Changes to a Nanobody Against a Phage gp6-like Head-Tail Connector Protein

The target is a phage gp6-like head-tail connector protein from Sphingomonadaceae.

Target sequence: MPEPITLAEAKAHCRVLDDSEDSLFPGWIAAAREVVENFTGHILAPREVTQTFDDFGRVELRAWPIAADAVFVVSYTDPAGVDHVVGDARLISGVRPARLRPAFGAAWPMPLYSPGAVSVTVTAGYATPADVPQSLKQAMLLLIGHYFANRDAVITGTISGELPLGVEALCRPYRMVWIA

Starting nanobody, numbered sequentially from its first residue: QVQLQESGGGLVQAGGSLRLSCAASGHISSIYIMGWFRQAPGKEREFVGAILRLGGFTSYADSVKDRFTISRDNAKNTVYLEMNNLKPEDTAVYYCAAGRPPDGPWYDSDNYDYWGQGTQVTVSS

A model of the two together, with the target as the first chain:
């Protein structure tokens, strides 16, 4: 899956004109994406995300964004232990959190009374790099610049430390805390 | 407009192993589930197991549970059936099936829209 920031974009931001550091940038791009994803709860490179539920009572998806035409699958185990697919569930994705409803005029089927009896997998995230909000791409670039500027002395993996100045501000409008 | 091609069948001694492959081509975006059915001479076609296109969830017939494993390679649009500890009663023509499942159980062959031509598996004692 393509990253929101290309190698060329990252190098241009860091004012790197040659190929001498090309082996380092992919790791920095991925790390920056993960930081922004963790801070905002947005998926910036599209991927399959699976979430399980004990029943159909509240099928609210943690993944975001989810396109109205996103590909998804709903499965459950019935009380006899037989696996089923729900072929006509409706995805409601215009407002976070995305959620599932049964087909018009239908009810959800009865799952086995057991933890994780219902499973939903959805393709989530911005479909292309062009769809990613520019402020989030800028936040990634600031992080990449930080990694580049500190490449000789920085111990990577310190996410609990302060974000570089401006990253939090660029991400804040997109941040939403999921309440279980 | 989906075509399925099985491969990997053959003759094997009891206790042995085989790996079947099923490659899908055509309008594969319409595929939601892929699975394996088998038919022994004089018997009805029976469910072996299936895997969802998304999430990699599997379900198996009780008779093959713990001996057979289904996996997928989405880059190649291929599903595999790894058969271990084969028994003479596993002798059958194995069919790959795929479809857009209706609301219903995975074992129902009517839920599969596309079928391969089958590959023979023979397990000798």
């Amino acid at each position: 899956m393509p990253e929101p920031i290309t190698l060329a974009e990252a190098k241009a931001h860091c004012r790197v004109l040659d190929d001498s550091e090309d082996s380092l940038f992919p790791g920095w791009i991925a790390a920056a994406r993960e930081v922004v994803e963790n801070f905002t709860g947005h998926i910036l490179a599209p991927r399959e995300v699976t979430q399980t539920f004990d029943d159909f009572g509240r099928v609210e998806l943690r993944a975001w964004p989810i396109a109205a035409d996103a590909v998804f699958v709903v499965s459950y185990t019935d009380p006899a232990g037989v696996d089923h697919v729900v072929g006509d569930a409706r995805l409601i994705s215009g407002v976070r959190p995305a959620r599932l409803r049964p087909a018009f005029g239908a009810a959800w089927p009865m799952p086995l009374y057991s933890p994780g009896a219902v499973s939903v997998t959805v393709t989530a995230g911005y479909a292309t790099p062009a769809d990613v909000p520019q402020s989030l791409k800028q936040a990634m670039l600031l992080l990449i610049g930080h990694y580049f500027a500190n490449r000789d002395a920085v111990i990577t993996g310190t996410i609990s430390g302060e974000l570089p100045l401006g990253v939090e501000a660029l991400c804040r409008p997109y941040r939403m805390v999921w309440i279980a | 407009q989906v075509q399925l091609q099985e491969s990997g069948g053959g003759l094997v001694q009891a206790g042995g192993s085989l790996r079947l492959s099923c490659a899908a081509s055509g309008h594969i975006s319409s595929i939601y589930i892929m699975g394996w059915f088998r038919q022994a001479p004089g018997k009805e076609r029976e469910f072996v197991g299936a895997i969802l296109r998304l999430g990699g969830f599997t379900s198996y017939a009780d008779s093959v549970k713990d001996r057979f494993t289904i996996s997928r390679d989405n880059a190649k649009n291929t599903v595999y059936l790894e058969m271990n500890n084969l028994k003479p009663e596993d002798t059958a023509v194995y069919y790959c099936a795929a479809g857009r499942p209706p609301d219903g159980p995975w074992y129902d062959s009517d839920n599969y829209d596309y079928w391969g031509q089958g590959t023979q598996v023979t397990v000798s004692s």

All structures and outcomes here are computed, not measured: each effect on binding was judged from how a structure prediction model rated the interface.

Trial 1. The change was p.Leu54Val, in CDR2, the second binding loop. Predicted affinity was lower than that of the current lead, the starting design, which was kept. The binder's Leu54 had packed against the target's Glu48, Val71, Phe72, Val73 and Thr121, whereas the valine variant could not be placed with confidence. Valine is also nonpolar but smaller, so it may have filled this largely greasy patch less well.

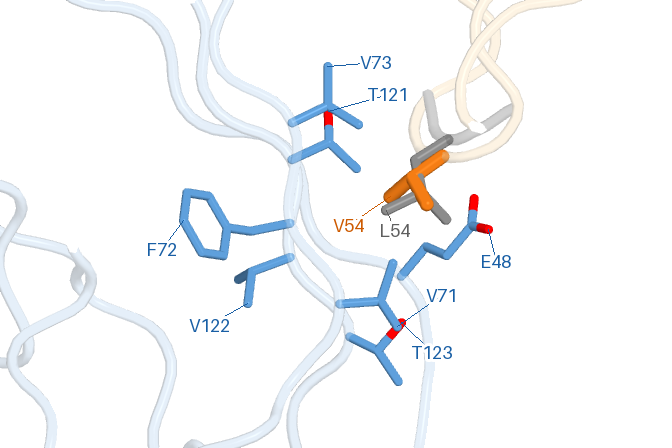
Close-up of p.Leu54Val, with the old side chain in gray, the new one in orange and target residues including Glu48, Val71, Phe72, Val73 and Thr121 in blue. Throughout, dashed lines are the polar contacts of just the one model drawn; a bond that most other predictions lack is treated as absent in the text.

Trial 2. Two changes were made together, p.Leu54Thr in CDR2 + p.Gly104Leu in CDR3, the third binding loop. The pair ranked lower than the current lead and was dropped. Leu54 had its broad nonpolar contact, and Gly104 had paired backbone to backbone with the target's Val85. Neither new residue was given a dependable position. Threonine is smaller and more polar than leucine, which may have hurt, but this trial cannot divide the blame between the two sites.

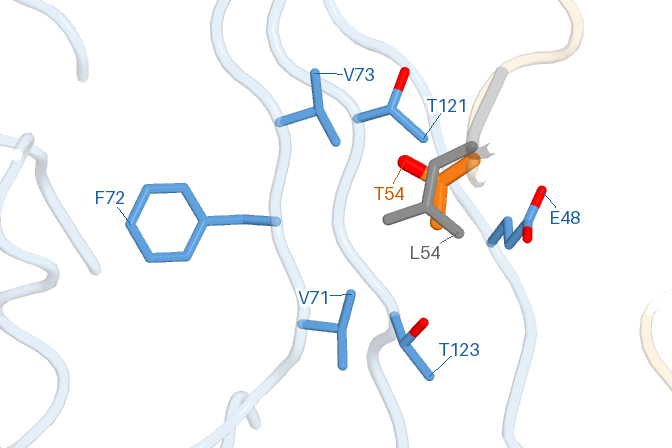
Close-up of p.Leu54Thr beside the target's Glu48, Val71, Phe72, Val73 and Thr121.

Trial 3. The change was p.Asp103Gly, in CDR3. The predicted effect was close to neutral, and the current lead stayed in place. Asp103 had sat near the target's Asp88, a pairing of like charges. Gly103 made only light contact with Val85 and Gly87, and the binder's Tyr32 lost its packing on Val73. Relief from the repulsion may have been offset by that lost contact.

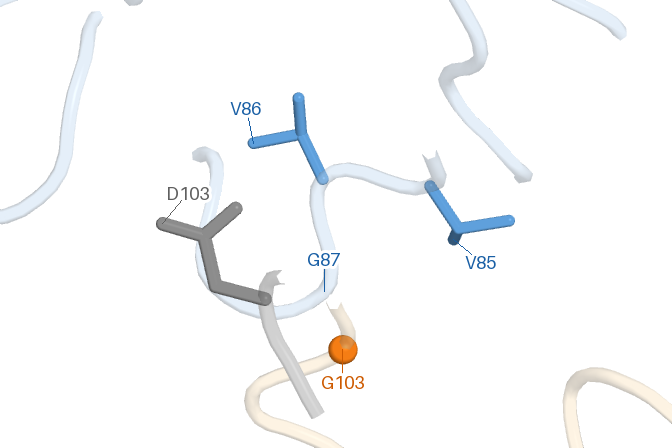
Close-up of p.Asp103Gly near the target's Val85, Val86 and Gly87.

Trial 4. Two CDR2 changes were combined, p.Leu54Ala + p.Phe57Trp. Together they were expected to hurt binding, so the current lead did not change. Leu54 had covered the patch around Val71 to Val73, while Phe57 had packed on the target's Thr50 and Ser119. No reliable placement emerged for either replacement. Alanine offers much less nonpolar surface than leucine, a likely handicap, though the tryptophan's share remains unknown.

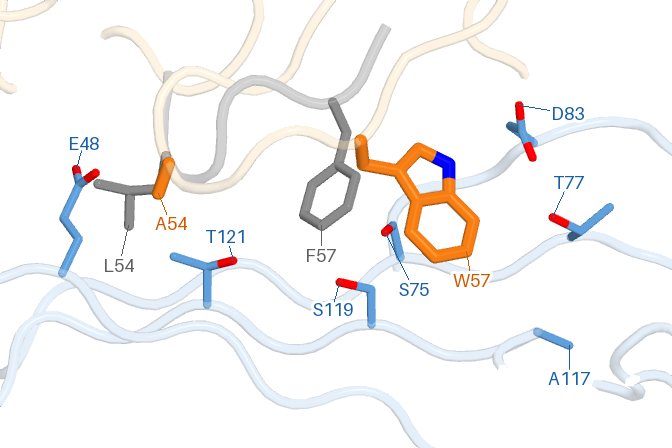
Close-up of p.Leu54Ala + p.Phe57Trp, with target residues including Glu48, Ser75, Asp83, Ser119 and Thr121.

Trial 5. Position 54 in CDR2 was tested again with p.Leu54Tyr. The predicted effect was negative, and the current lead carried on. The leucine's contacts with Glu48, Val71, Phe72, Val73 and Thr121 gave way to a tyrosine whose position was uncertain. Tyrosine is larger and carries a polar hydroxyl, so it may have been a poor match for a space that suited leucine.

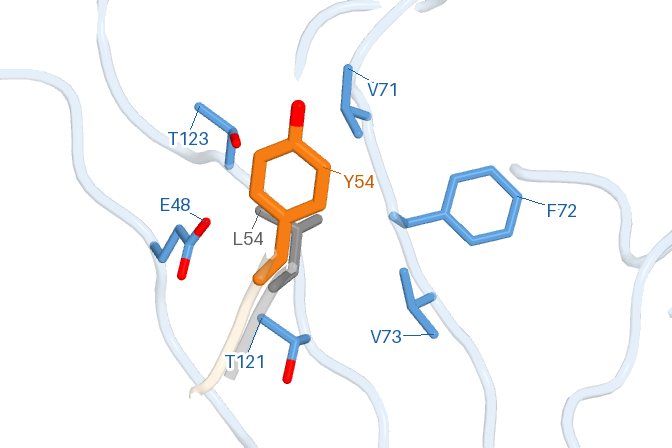
Close-up of p.Leu54Tyr beside the target's Glu48, Val71, Phe72, Val73 and Thr121.

Trial 6. The change was p.Pro105Trp, in CDR3. It ranked lower than the current lead, which was retained. Pro105 had packed on the target's His84; the model did not settle on a trustworthy arrangement for Trp105. The much greater bulk of tryptophan may have been hard to accommodate here.

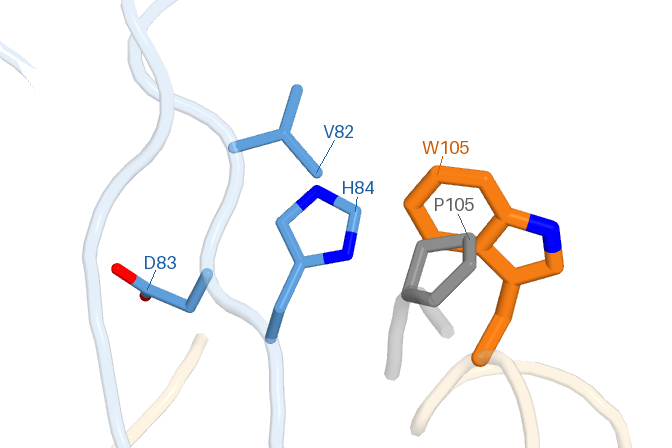
Close-up of p.Pro105Trp near the target's Val82, Asp83 and His84.

Trial 7. The change was p.Leu54Asn, once more in CDR2. Predicted affinity was lower, leaving the current lead as it was. Leucine's packing across Val71, Phe72 and Val73 was replaced by an asparagine that the model could not position firmly. Asparagine is polar, and probably a weak partner for those nonpolar side chains.

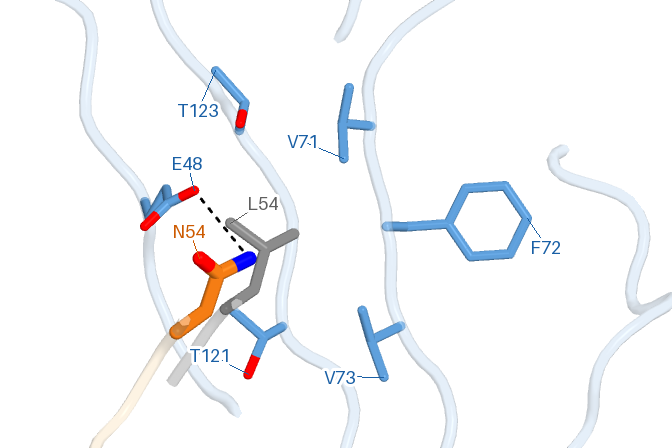
Close-up of p.Leu54Asn beside the target's Glu48, Val71, Phe72, Val73 and Thr121.

Trial 8. The change was p.Phe57Lys, in CDR2. Predicted affinity was higher, and the variant became the current lead. Phe57 had packed on the target's Thr50 and Ser119. Lys57 made only slight contact with Ser75, Thr77 and Asp83, and the binder's Tyr32 no longer packed on Val73. Contact alone therefore does not account for the gain; a positive charge near the acidic Asp83 is a plausible reason.

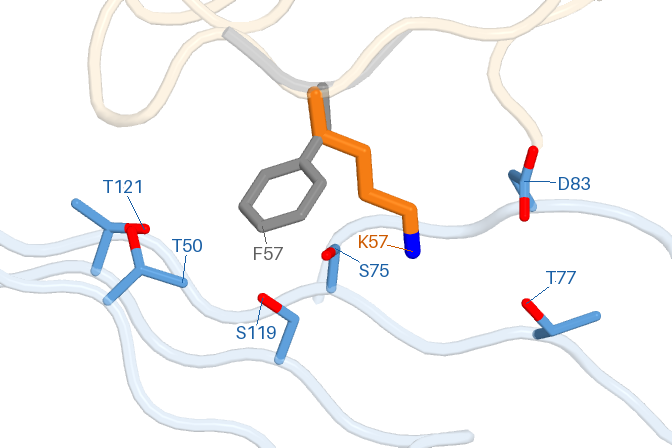
Close-up of p.Phe57Lys with the target's Thr50, Ser75, Thr77, Asp83 and Ser119.

Trial 9. With Lys57 in place, the change was p.Ile31Tyr, in CDR1, the first binding loop. It ranked higher and was carried forward as the current lead. Ile31 had made no lasting contact with the target, while Tyr31 packed on Val71. The neighboring Tyr32 gave up its own packing on Val71. The new aromatic surface against a nonpolar residue may have helped.

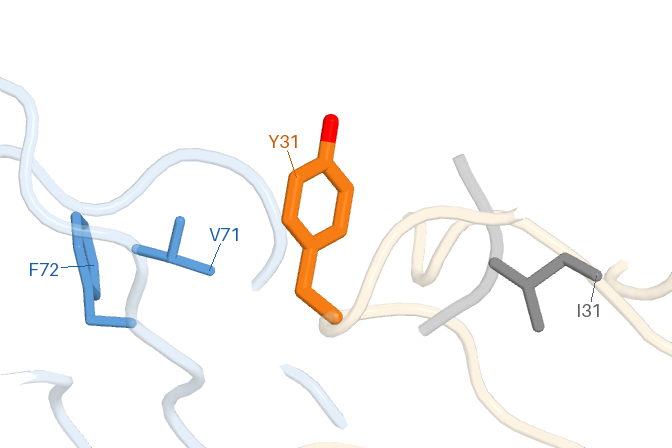
Close-up of p.Ile31Tyr near the target's Val71 and Phe72, with the old binder laid onto the new pose.

Trial 10. The change was p.Ser30Asp, next door in CDR1. It ranked level with the current lead, which was not replaced. Ser30 had merely grazed the target's Val71; Asp30 held no steady contact, and Tyr31 lost its packing on Val71. The lost contact would suggest some harm, so the listed contacts do not explain the neutral result.

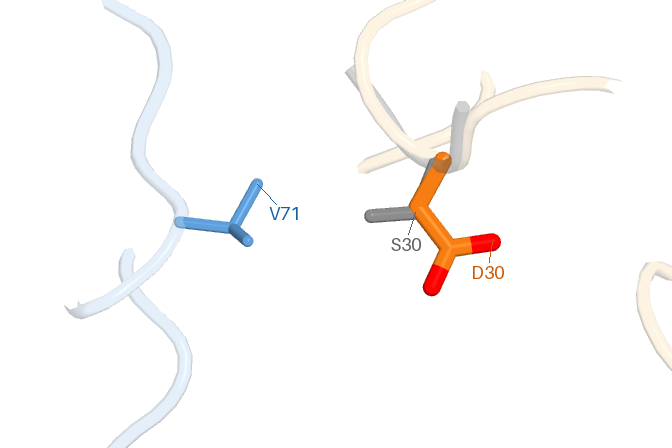
Close-up of p.Ser30Asp near the target's Val71.

Trial 11. The change was p.Pro105Gly, in CDR3. It was expected to hurt binding, and the current lead was kept. Pro105 had packed on the target's His84, but Gly105 touched Val82, Asp83 and His84 only lightly. Next to it, Gly104 exchanged its backbone pairing with Val85 for a backbone hydrogen bond to His84. Glycine's lack of a side chain probably cost nonpolar contact.

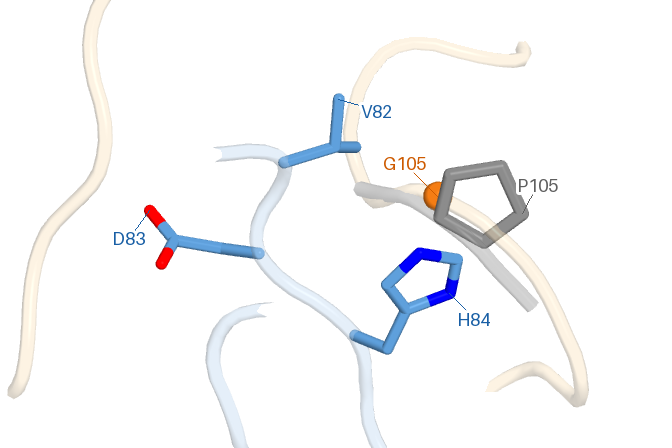
Close-up of p.Pro105Gly near the target's Val82, Asp83 and His84.

Trial 12. The change was p.Asp103Met, in CDR3. The predicted effect was negative, so the current lead remained. In this lead, Asp103's side chain made a hydrogen bond to the backbone of the target's Gly87, despite the like charge of nearby Asp88. Met103 packed on Val85 instead. Methionine cannot replace the aspartate's charged, hydrogen-bonding group, and the added nonpolar contact apparently did not compensate.

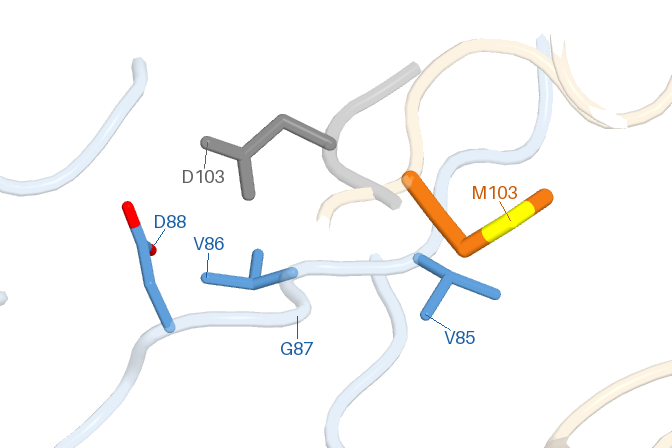
Close-up of p.Asp103Met near the target's Val85, Val86, Gly87 and Asp88.

Trial 13. Two adjacent CDR3 changes were made, p.Pro105Tyr + p.Trp106Lys. Predicted affinity was far lower, and the current lead stood. Pro105 had packed on the target's His84. Trp106 had packed on Asp83, His84 and Val85, paired its backbone with that of Asp83, and used its side chain to hydrogen-bond the backbone of His84. Neither replacement had a confident position. Exchanging a large aromatic residue for a charged one may have contributed, but the two effects cannot be separated.

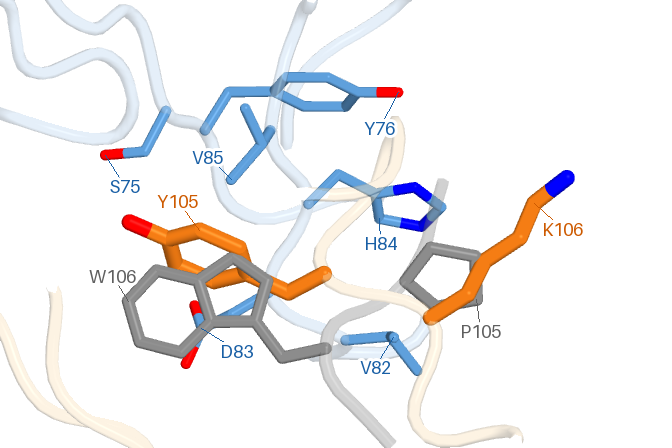
Close-up of p.Pro105Tyr + p.Trp106Lys, with the variant laid onto the earlier design's pose and target residues including Val82, Asp83, His84 and Val85.

Trial 14. The change was p.Lys57Tyr, in CDR2. It ranked far lower than the current lead, which kept its lysine. Lys57 had formed a hydrogen bond to the target's Ser75; the tyrosine's placement was unclear. Losing the positive charge close to Asp83 is a likely part of the drop, consistent with the earlier gain from phenylalanine to lysine.

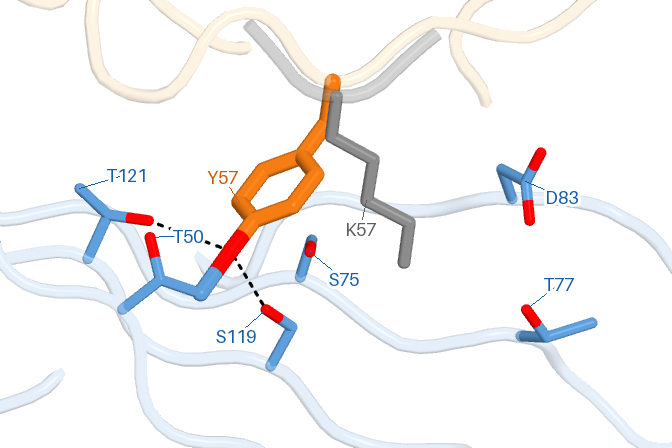
Close-up of p.Lys57Tyr with the target's Thr50, Ser75, Thr77, Asp83 and Ser119.

Trial 15. The change was p.Leu54Lys, in CDR2. A large loss of affinity was predicted, and the current lead was unchanged. On paper the contacts looked rich: Lys54 formed a salt bridge with the target's Glu48, a hydrogen bond to Thr123, and packing on Val71, Phe72, Val73, Thr121, Val122 and Thr123. The contact list thus does not explain the result, though placing a charge among so many nonpolar side chains may be costly.

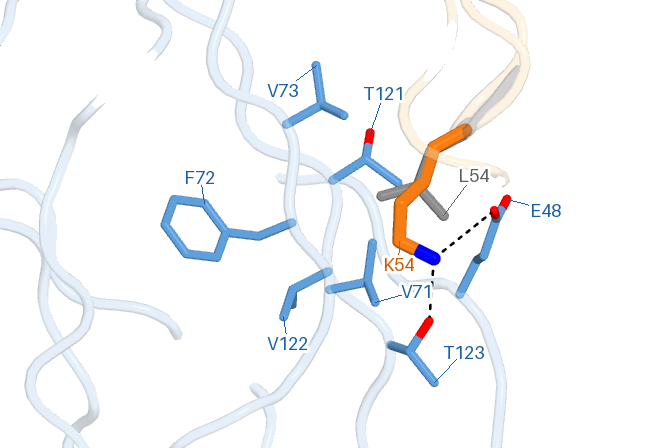
Close-up of p.Leu54Lys beside the target's Glu48, Val71, Phe72, Val73, Thr121, Val122 and Thr123.

Trial 16. The change was p.Gly104Leu, in CDR3, now on its own. The predicted effect was strongly negative, and the current lead was retained. Gly104's backbone pairing with the target's Val85 was lost, and Leu104 only brushed His84 and Val85. Elsewhere, Tyr32 packed on Val73, Lys57 formed a salt bridge with Asp83, and Asn74 hydrogen-bonded Glu48, while Tyr31 left Val71, Lys57 left Ser75 and Ser59 left Asp83. A bulky side chain probably does not fit where glycine had allowed close backbone pairing.

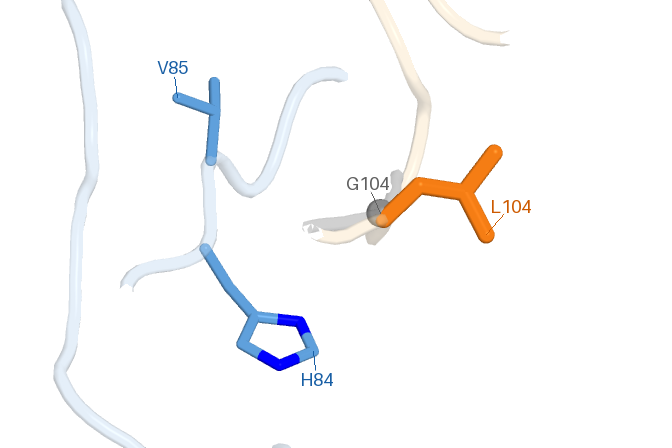
Close-up of p.Gly104Leu near the target's His84 and Val85.

Trial 17. Two changes were made, p.Ile33Val in CDR1 + p.Trp106Ile in CDR3. Together they were predicted to raise affinity, and the pair became the current lead. Ile33 had no steady contact, whereas Val33 packed on the target's Val85. Ile106 kept the backbone pairing with Asp83 and the packing on Asp83 and His84, but lost tryptophan's contact with Val85 and its side-chain hydrogen bond to His84's backbone. Tyr32 gained packing on Phe72 and Val73 and a side-chain hydrogen bond to Phe72's backbone; Tyr31, Lys57 and Ser59 lost their contacts with Val71, Ser75 and Asp83. The smaller nonpolar side chains may have allowed a better overall fit, but neither change can be credited alone.

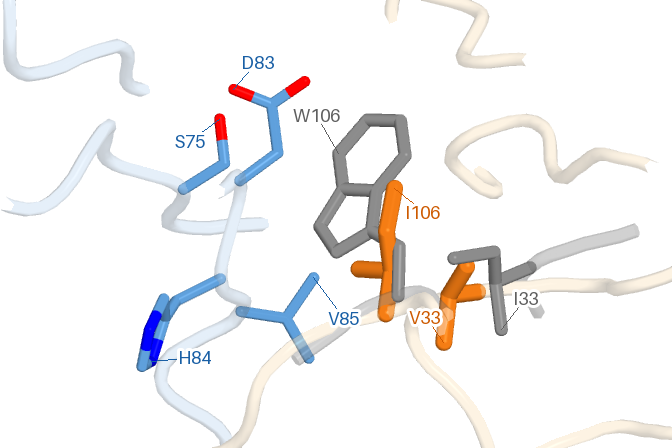
Close-up of p.Ile33Val + p.Trp106Ile with the target's Ser75, Asp83, His84 and Val85.

Trial 18. The change was p.Pro102Phe, in CDR3. Predicted affinity was about the same, and the current lead was not replaced. Phe102 preserved the backbone pairing with the target's Gly87 and added packing on Val85. Ser59 packed on Asp83, and Asp103 hydrogen-bonded Gly87's backbone through its side chain, though close to the like-charged Asp88. In exchange, Tyr32 lost its contacts with Phe72, and Val33 its packing on Val85. These gains and losses may roughly have cancelled.

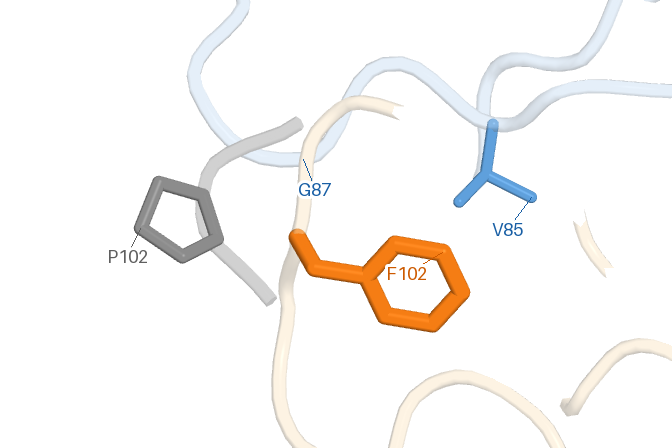
Close-up of p.Pro102Phe near the target's Val85 and Gly87, with the old binder laid onto the new pose.

The best design overall was the one from trial 17, carrying p.Ile31Tyr + p.Ile33Val + p.Phe57Lys + p.Trp106Ile. It ranked far higher than the starting design, with a confidently predicted interface.

Final sequence: QVQLQESGGGLVQAGGSLRLSCAASGHISSYYVMGWFRQAPGKEREFVGAILRLGGKTSYADSVKDRFTISRDNAKNTVYLEMNNLKPEDTAVYYCAAGRPPDGPIYDSDNYDYWGQGTQVTVSS

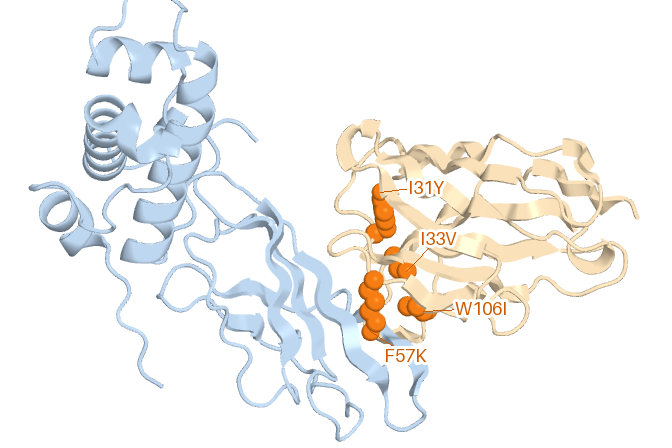
The whole final complex, with the target in pale blue, the binder in pale orange and the side chains that differ from the start as orange spheres.

For this target, the predictions favor a nonpolar center with charge and backbone pairing around it. Binder position 54 carries much of that center and favors leucine: valine, tyrosine, asparagine and lysine all ranked lower alone, as did threonine and alanine in company. Position 57 favors lysine, which forms a salt bridge with the target's Asp83 in the final model; aromatic residues there are best avoided. Tyrosine is favored over isoleucine at 31, although its contact with Val71 did not persist. Tyr32 spans Phe72, Val73 and Val85.

In CDR3, position 104 favors glycine, whose backbone pairs with Val85, and bulk should be avoided. Position 105 favors proline, since both tryptophan and glycine ranked lower. Aspartate at 103 is favored over methionine, but glycine was about equal in the starting design, so its value is less certain. Valine at 33 and isoleucine at 106 are favored as a pair only, their separate shares unknown. Positions 30 and 102 appeared tolerant of the one change tried at each. Arg72 and Asn74 in the framework, and the backbone of Gly55, all engage Glu48 in the final model; they were never varied, so keeping them is the cautious choice.